The target is a DUF11 domain-containing protein from Halobacteria.

Target sequence: MVANETPLVFSHEYATQATYSGTRIVVDVTAENDGLESITPEVPVPQVVCTFLDKDGETLHQSGLKLKKSIAAGETITLEFTLAVDVDDVTRYELRSEWVEE

Starting minibinder sequence: QRRLPFYIREIFIMEDNNVIVIAYDRRTGRELAEFIFMLKGRGRRSVDSSTIARRATRRTLRRLQ

Modelled complex:
Amino acid sequence: MVANETPLVFSHEYATQATYSGTRIVVDVTAENDGLESITPEVPVPQVVCTFLDKDGETLHQSGLKLKKSIAAGETITLEFTLAVDVDDVTRYELRSEWVEE
Amino acid sequence: QRRLPFYIREIFIMEDNNVIVIAYDRRTGRELAEFIFMLKGRGRRSVDSSTIARRATRRTLRRLQ
């Protein structure tokens, strides 16, 4: 079960990049605080999670980025997720936000 | 603020530039609805999650009445 727990909303796009060590997927995210109050990086800490999935919807990899600065109402921030393993098997991805205790 | 009786997953399909949105019953976790949204403008890759979420929510509420 996955739900977007914070008032962050996302715009996102992806690219496949060739590097000297192989191909990687890069997902660039613009997150906006669509709430009325600041999102603060105090316990519980806001985290944005990117899940990379195969064609059957099975999770291949999951990556989280904990936010370290406050995000005022209406403010945007940018985040980047990369994946360099199982790239040929990835056909889908999902973004969500959650509150974590650490 | 009252919670909706369902929650939404948004899954971006990279090859097709489509978003699959699945609504689940918040109490049971069962799938209530699935929608596919095709992104407008061939070649556009930027996805506006808030617009998609509003549309999927409205359609799911219609199905539950």

All structures and binding effects here are model predictions, and experiments might show something different.

## R9K, M14Y and S46N

Would R9K, M14Y and S46N together strengthen the binder's grip on the target? No, the predicted grip is far weaker, and the starting design remains the parent, the design on which each variant is built.

In the parent, R9 on the first strand forms a salt bridge with target E94. The loop residue M14 lies against target Y14, I25, T91, R92 and Y93, while binder S46 only grazes the surface. The variant cannot be placed reliably on the target. A rigid tyrosine may fit poorly where flexible methionine sits, but no single mutation can be blamed.

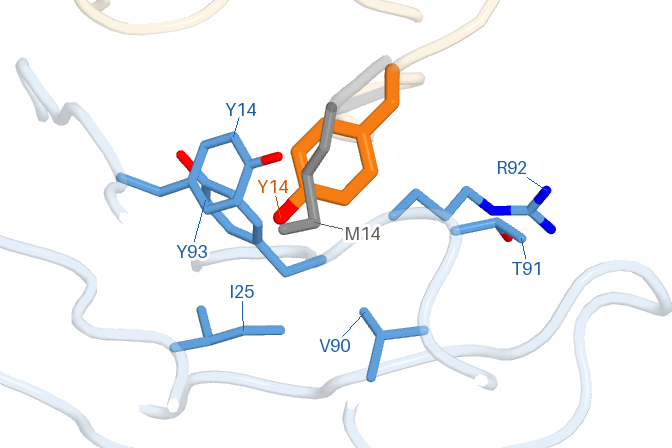
M14Y beside target Y14, I25 and V90 to Y93, with the old side chain gray, the new one orange and target residues blue. Only one of the repeated predictions is pictured each time, with dashes for its possible hydrogen bonds; the description keeps to bonds found in a majority of the models.

## V47L

Does V47L improve complementarity at the interface? No, computed binding worsens greatly, and valine stays.

The binder's loop residue V47 rests against target H12, and their backbones share a hydrogen bond. With leucine, no dependable bound arrangement emerges. Perhaps the longer side chain cannot fit while the backbones remain close enough to pair.

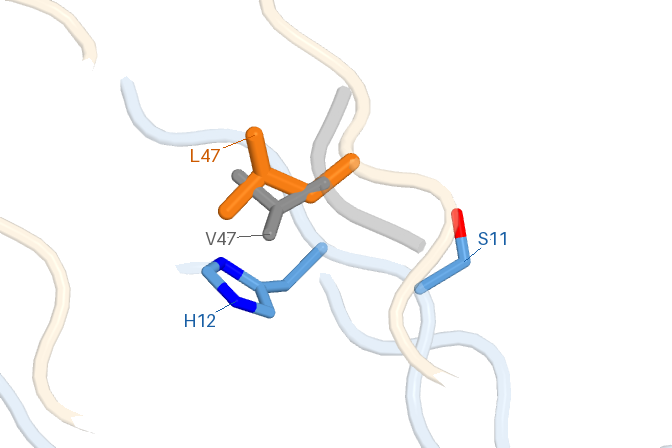
V47L beside target S11 and H12.

## E15L

What does E15L do to the strength of the complex? It weakens the modelled complex severely and is dropped.

Binder E15 sits in a loop, only brushing target Y14 and T91. The leucine variant has no well-defined position on the target, which those faint contacts do not explain. The loop may tolerate a bulky hydrophobic group poorly.

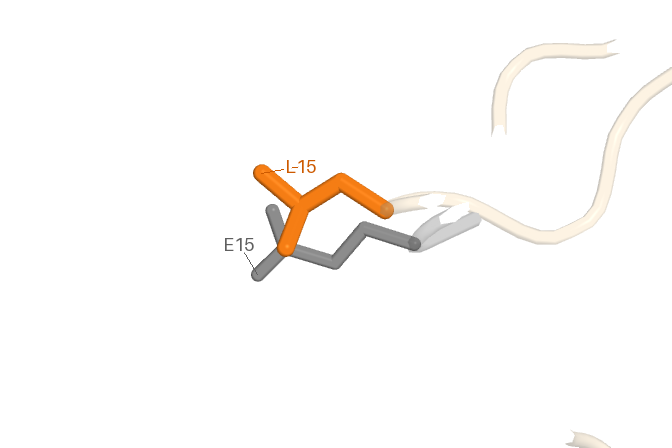
E15L, with no target residue near enough to be drawn.

## R9Y, I11L and R45E

Would R9Y, I11L and R45E tighten the grip? No, it is predicted to loosen greatly, so the parent stands.

Binder R9 pairs with target E94, I11 leans on target R92, and the loop residue R45 skims target H12 and E13. How the variant would dock is uncertain. Tyrosine cannot keep the salt bridge, and glutamate might be repelled by target E13, but their effects are not separated here.

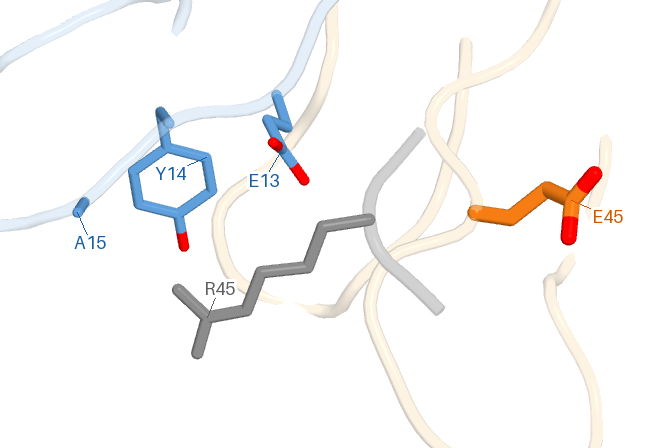
R45E near target E13, Y14 and A15, with the variant laid onto the parent's pose.

## F12D

Does F12D make a better match with the target? No, predicted binding is far worse, and the mutation is discarded.

Binder F12, on the first strand, contacts target H12, Y14 and Y93 and pairs its backbone with that of Y93. The variant finds no convincing binding mode. Aspartate is a poor strand former and holds a negative charge close to the backbone, either of which might disturb this pairing.

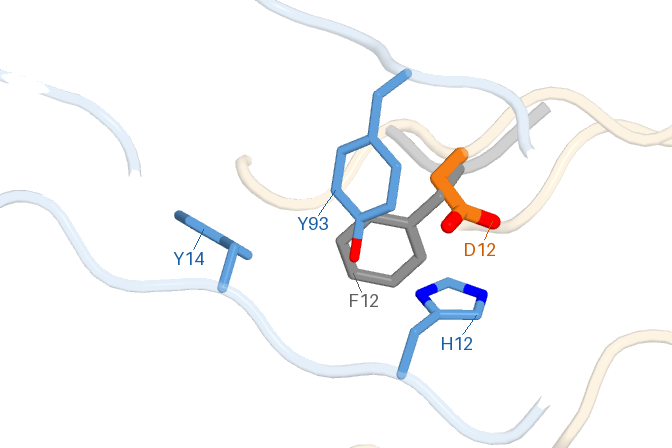
F12D near target H12, Y14 and Y93, with the variant overlaid on the parent's pose.

## S46R

What does S46R do to the complex? It strengthens it in the prediction, and this variant becomes the parent.

Serine in this binder loop scarcely reaches target S11, H12 and E13. Arginine lies against all three, hydrogen-bonds to target T30 and to both the side chain and backbone of S11, and forms a salt bridge with E13. Its length and positive charge appear to suit a polar patch that serine leaves unused.

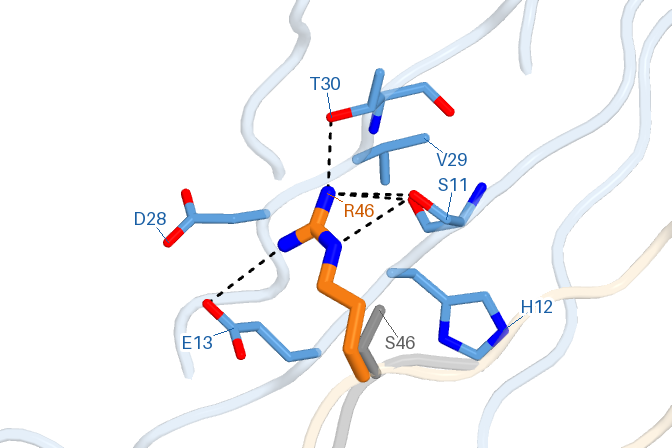
S46R beside target S11, H12, E13, D28, V29 and T30.

## E15G

Would E15G strengthen the binder's hold? Yes, the computed hold is far stronger, and E15G joins S46R in the parent.

Where glutamate only grazes target Y14, glycine hydrogen-bonds to it through the backbone, while binder M14 gives up its own backbone bond to that residue. A relocated bond hardly explains so large a gain. Glycine allows backbone angles that other residues resist, so it may let the loop settle with less strain.

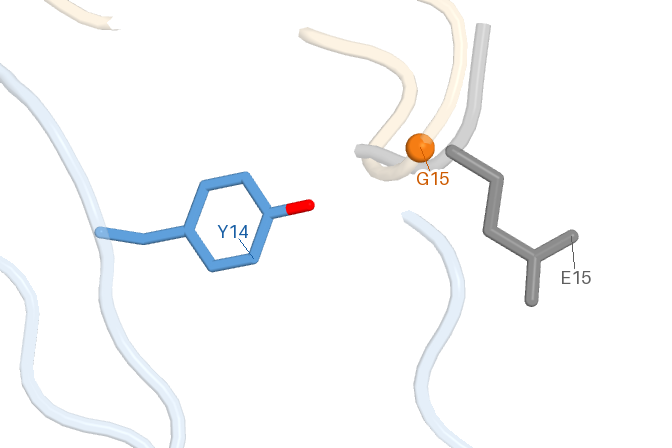
E15G beside target Y14.

## R26Y

Does R26Y improve the fit? No, modelled binding worsens, and arginine is kept.

Neither residue at this binder loop position makes lasting contact with the target. Elsewhere, binder Y7 loses its contact with target A3, but that small change offers no firm explanation.

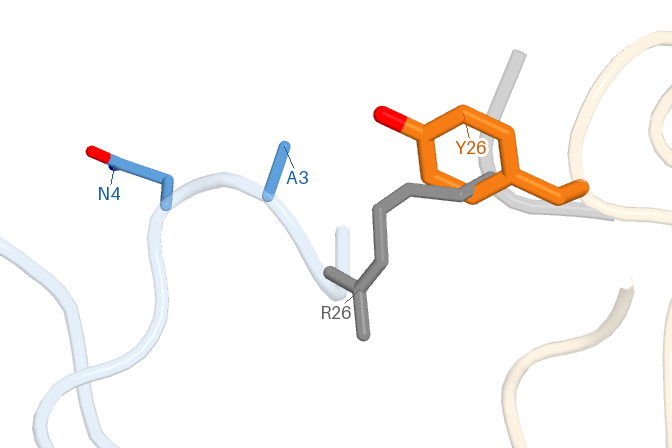
R26Y with target A3 and N4.

## F12M

What does F12M do to binding strength? Nothing notable is predicted, so the parent keeps F12.

Methionine preserves the backbone bond with target Y93 and the packing against target Y14 and Y93, but lets go of target H12. Binder Y7 trades its contact with target A3 for a hydrogen bond to the backbone of target M1. Binder I13 now meets target R92, and binder N17 hydrogen-bonds to target Y14. These gains and losses may cancel.

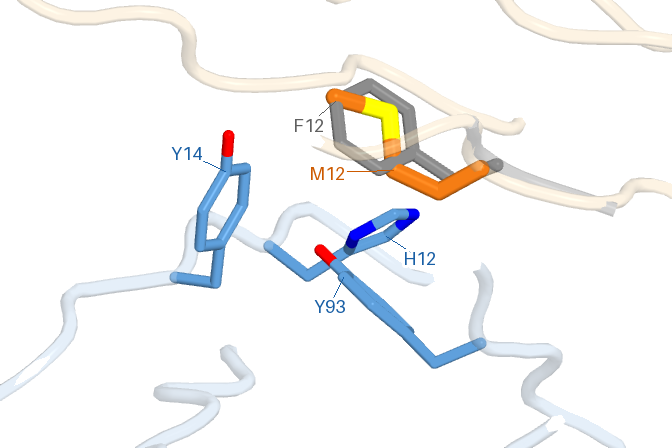
F12M beside target H12, Y14 and Y93.

## I8L

Would I8L give a firmer grip? No, the predicted grip weakens, and isoleucine stays.

Binder I8 only brushes target A3, and leucine makes no persistent contact. Isoleucine generally favors strands more than leucine does, so the cost may arise within the binder's first strand.

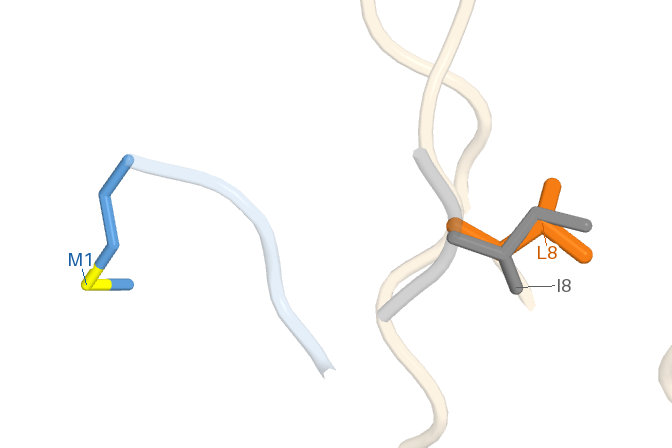
I8L with target M1.

## F12I

Does F12I improve complementarity? No, computed binding is much worse, and the parent is unchanged.

Isoleucine keeps the backbone bond with target Y93 and touches target H12 and Y93, but no longer Y14. New salt bridges from binder R44 to target E13 and D28 do not rescue the variant. The contacts leave the cause unclear, though a side chain that branches right beside the backbone may sit awkwardly here.

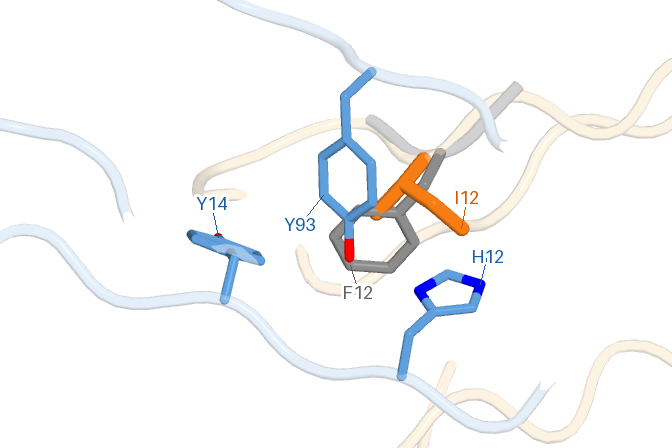
F12I beside target H12, Y14 and Y93.

## E10I

What does E10I do to the strength of the complex? It is predicted to weaken it sharply and is not kept.

Binder E10, on the first strand, lightly touches target Y93, E94 and L95. Isoleucine still brushes the first two, and binder Y7 slips off target A3. These changes seem too small for the penalty, which may reflect a preference for a polar side chain here.

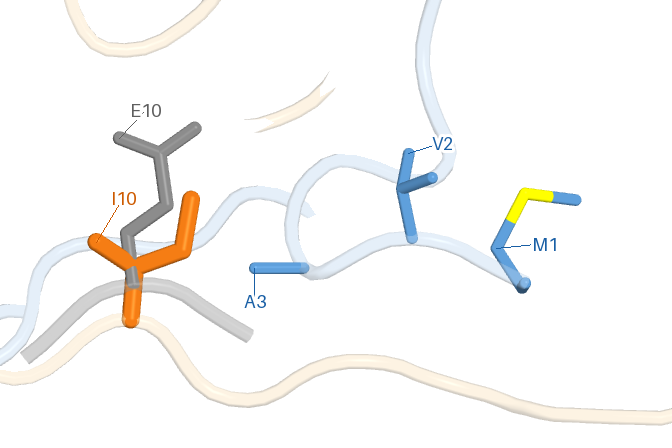
E10I with target M1, V2 and A3.

## F12S

Would F12S strengthen the grip? No, modelled binding stays roughly where it was, and so the parent stands.

Serine loses the packing against target H12 and Y14 but retains both the contact and the backbone bond with Y93. Binder E10 gains a hydrogen bond to target H12, binder M14 exchanges target R92 for V90, and binder Y7 leaves target A3. The ring is apparently dispensable, perhaps because E10 can engage the histidine in its place.

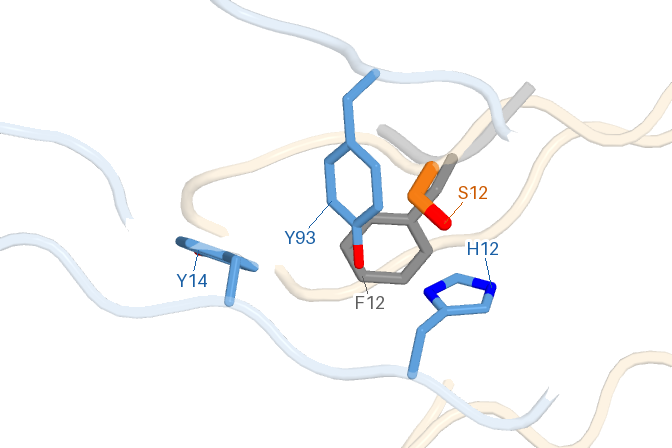
F12S beside target H12, Y14 and Y93.

## R45E

Does R45E on its own improve the interface? No, predicted binding worsens, and arginine remains.

Both side chains only skim target H12 and E13, and binder Y7 again loses target A3. Charges act at a distance, so turning a positive group negative near target E13 plausibly replaces attraction with repulsion.

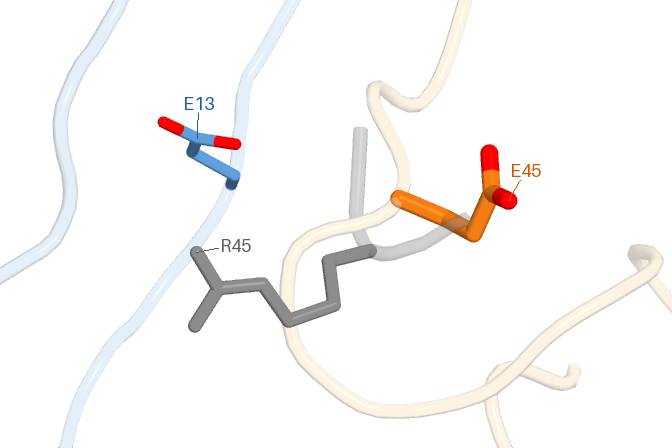
R45E beside target E13.

## Q1Y

What does Q1Y do to the complex? It greatly weakens computed binding and is set aside.

Neither glutamine nor tyrosine at the binder's N-terminus holds any steady contact with the target. The contacts do not account for this result.

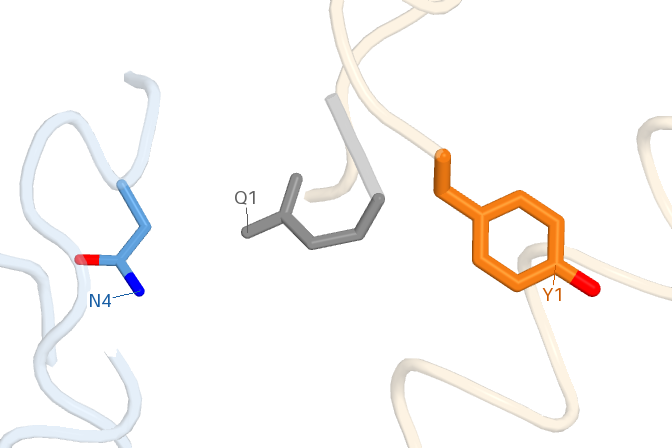
Q1Y with target N4.

## I11Y

Would I11Y help the binder hold on? No, the expected hold is far weaker, and the parent keeps I11.

This first-strand isoleucine nestles against target R92 and E94. With tyrosine, the binder has no trustworthy placement. The large ring may crowd the strands apart next to their backbone pairing.

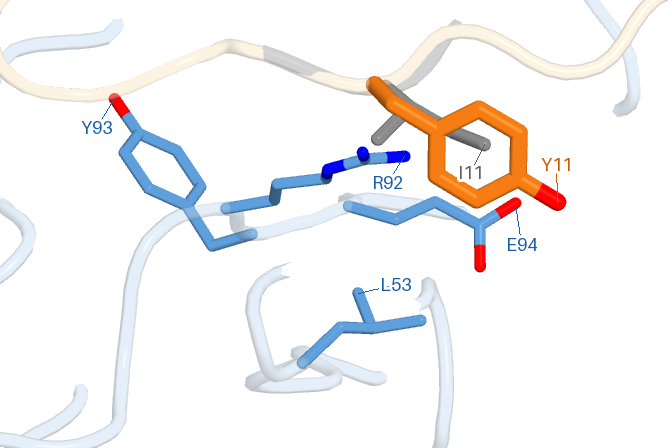
I11Y beside target L53, R92, Y93 and E94.

## F12K, K40E and S50R

Do F12K, K40E and S50R together improve complementarity? Yes, predicted binding improves, and all three enter the parent.

On the binder's first helix, S50 only grazes target V9 and F10, whereas R50 forms salt bridges with target E32 and D34. Binder K12 keeps the backbone bond and packing with target Y93 while releasing H12 and Y14, and binder E10 hydrogen-bonds to target H12, as it does with F12S. Binder loop position 40 has no lasting contact before or after. The salt bridges are a plausible source of the gain, but no variant isolates S50R.

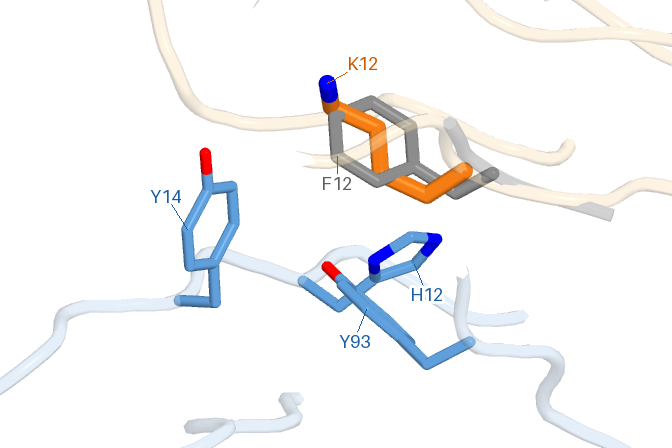
F12K beside target H12, Y14 and Y93.

## K12H, I20V and V47A

What do K12H, I20V and V47A do to the strength of the complex? They weaken the modelled complex greatly, and none is retained.

Histidine at binder position 12 keeps the pairing with target Y93 and regains contact with target H12 and Y14, but binder E10 loses its hydrogen bond to target H12. On the binder's second strand, V20 lacks isoleucine's faint touch on target R92. Binder A47 retains the backbone bond and contact with target H12, with a smaller side chain. The lost hydrogen bond or thinner packing could be responsible, but the mutations cannot be judged separately.

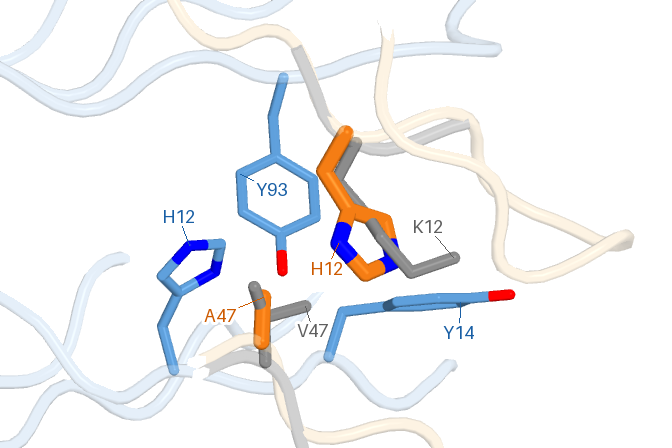
K12H and V47A beside target H12, Y14 and Y93.

## What the target asks of a binder

The best design carries F12K, E15G, K40E, S46R and S50R, and is predicted to bind far better than the start.

Its sequence: QRRLPFYIREIKIMGDNNVIVIAYDRRTGRELAEFIFMLEGRGRRRVDSRTIARRATRRTLRRLQ

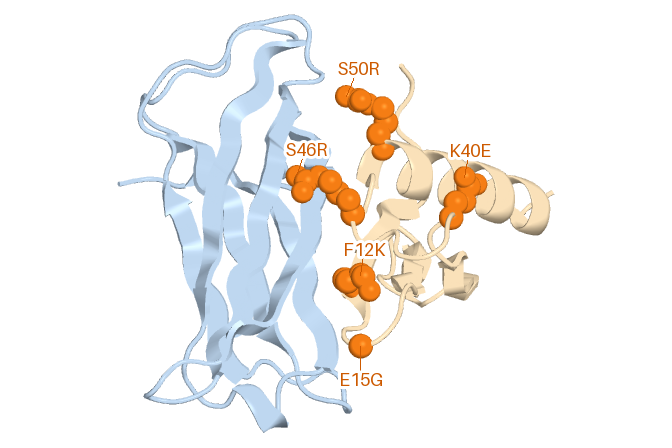
The whole final complex, with the target pale blue, the binder pale orange and side chains that differ from the start as orange spheres.

The predictions favor a binder that pairs its backbone with two stretches of target strand: binder positions 12 and 14 with target Y93 and T91, and positions 47 and 49 with target H12 and F10. Around these bonds they favor hydrophobic side chains of moderate size, with I11 against target R92, V47 against target H12, and M14 among target Y14, I25 and T91 to Y93. Glycine suits binder position 15, where the backbone reaches target Y14.

They also favor positive side chains facing the target's acidic residues: R9 toward E94, R45 and R46 toward E13, and R50 toward E32 and D34. Binder position 12 accepts phenylalanine, methionine or serine, and lysine in combination. With serine or lysine there, binder E10 hydrogen-bonds to target H12.

In the binder, the predictions argue against aspartate or isoleucine at 12, isoleucine at 10, tyrosine at 11, leucine at 15 or 47, and glutamate at 45. They also disfavor Q1Y, I8L and R26Y, so a position with little target contact is not necessarily free to change.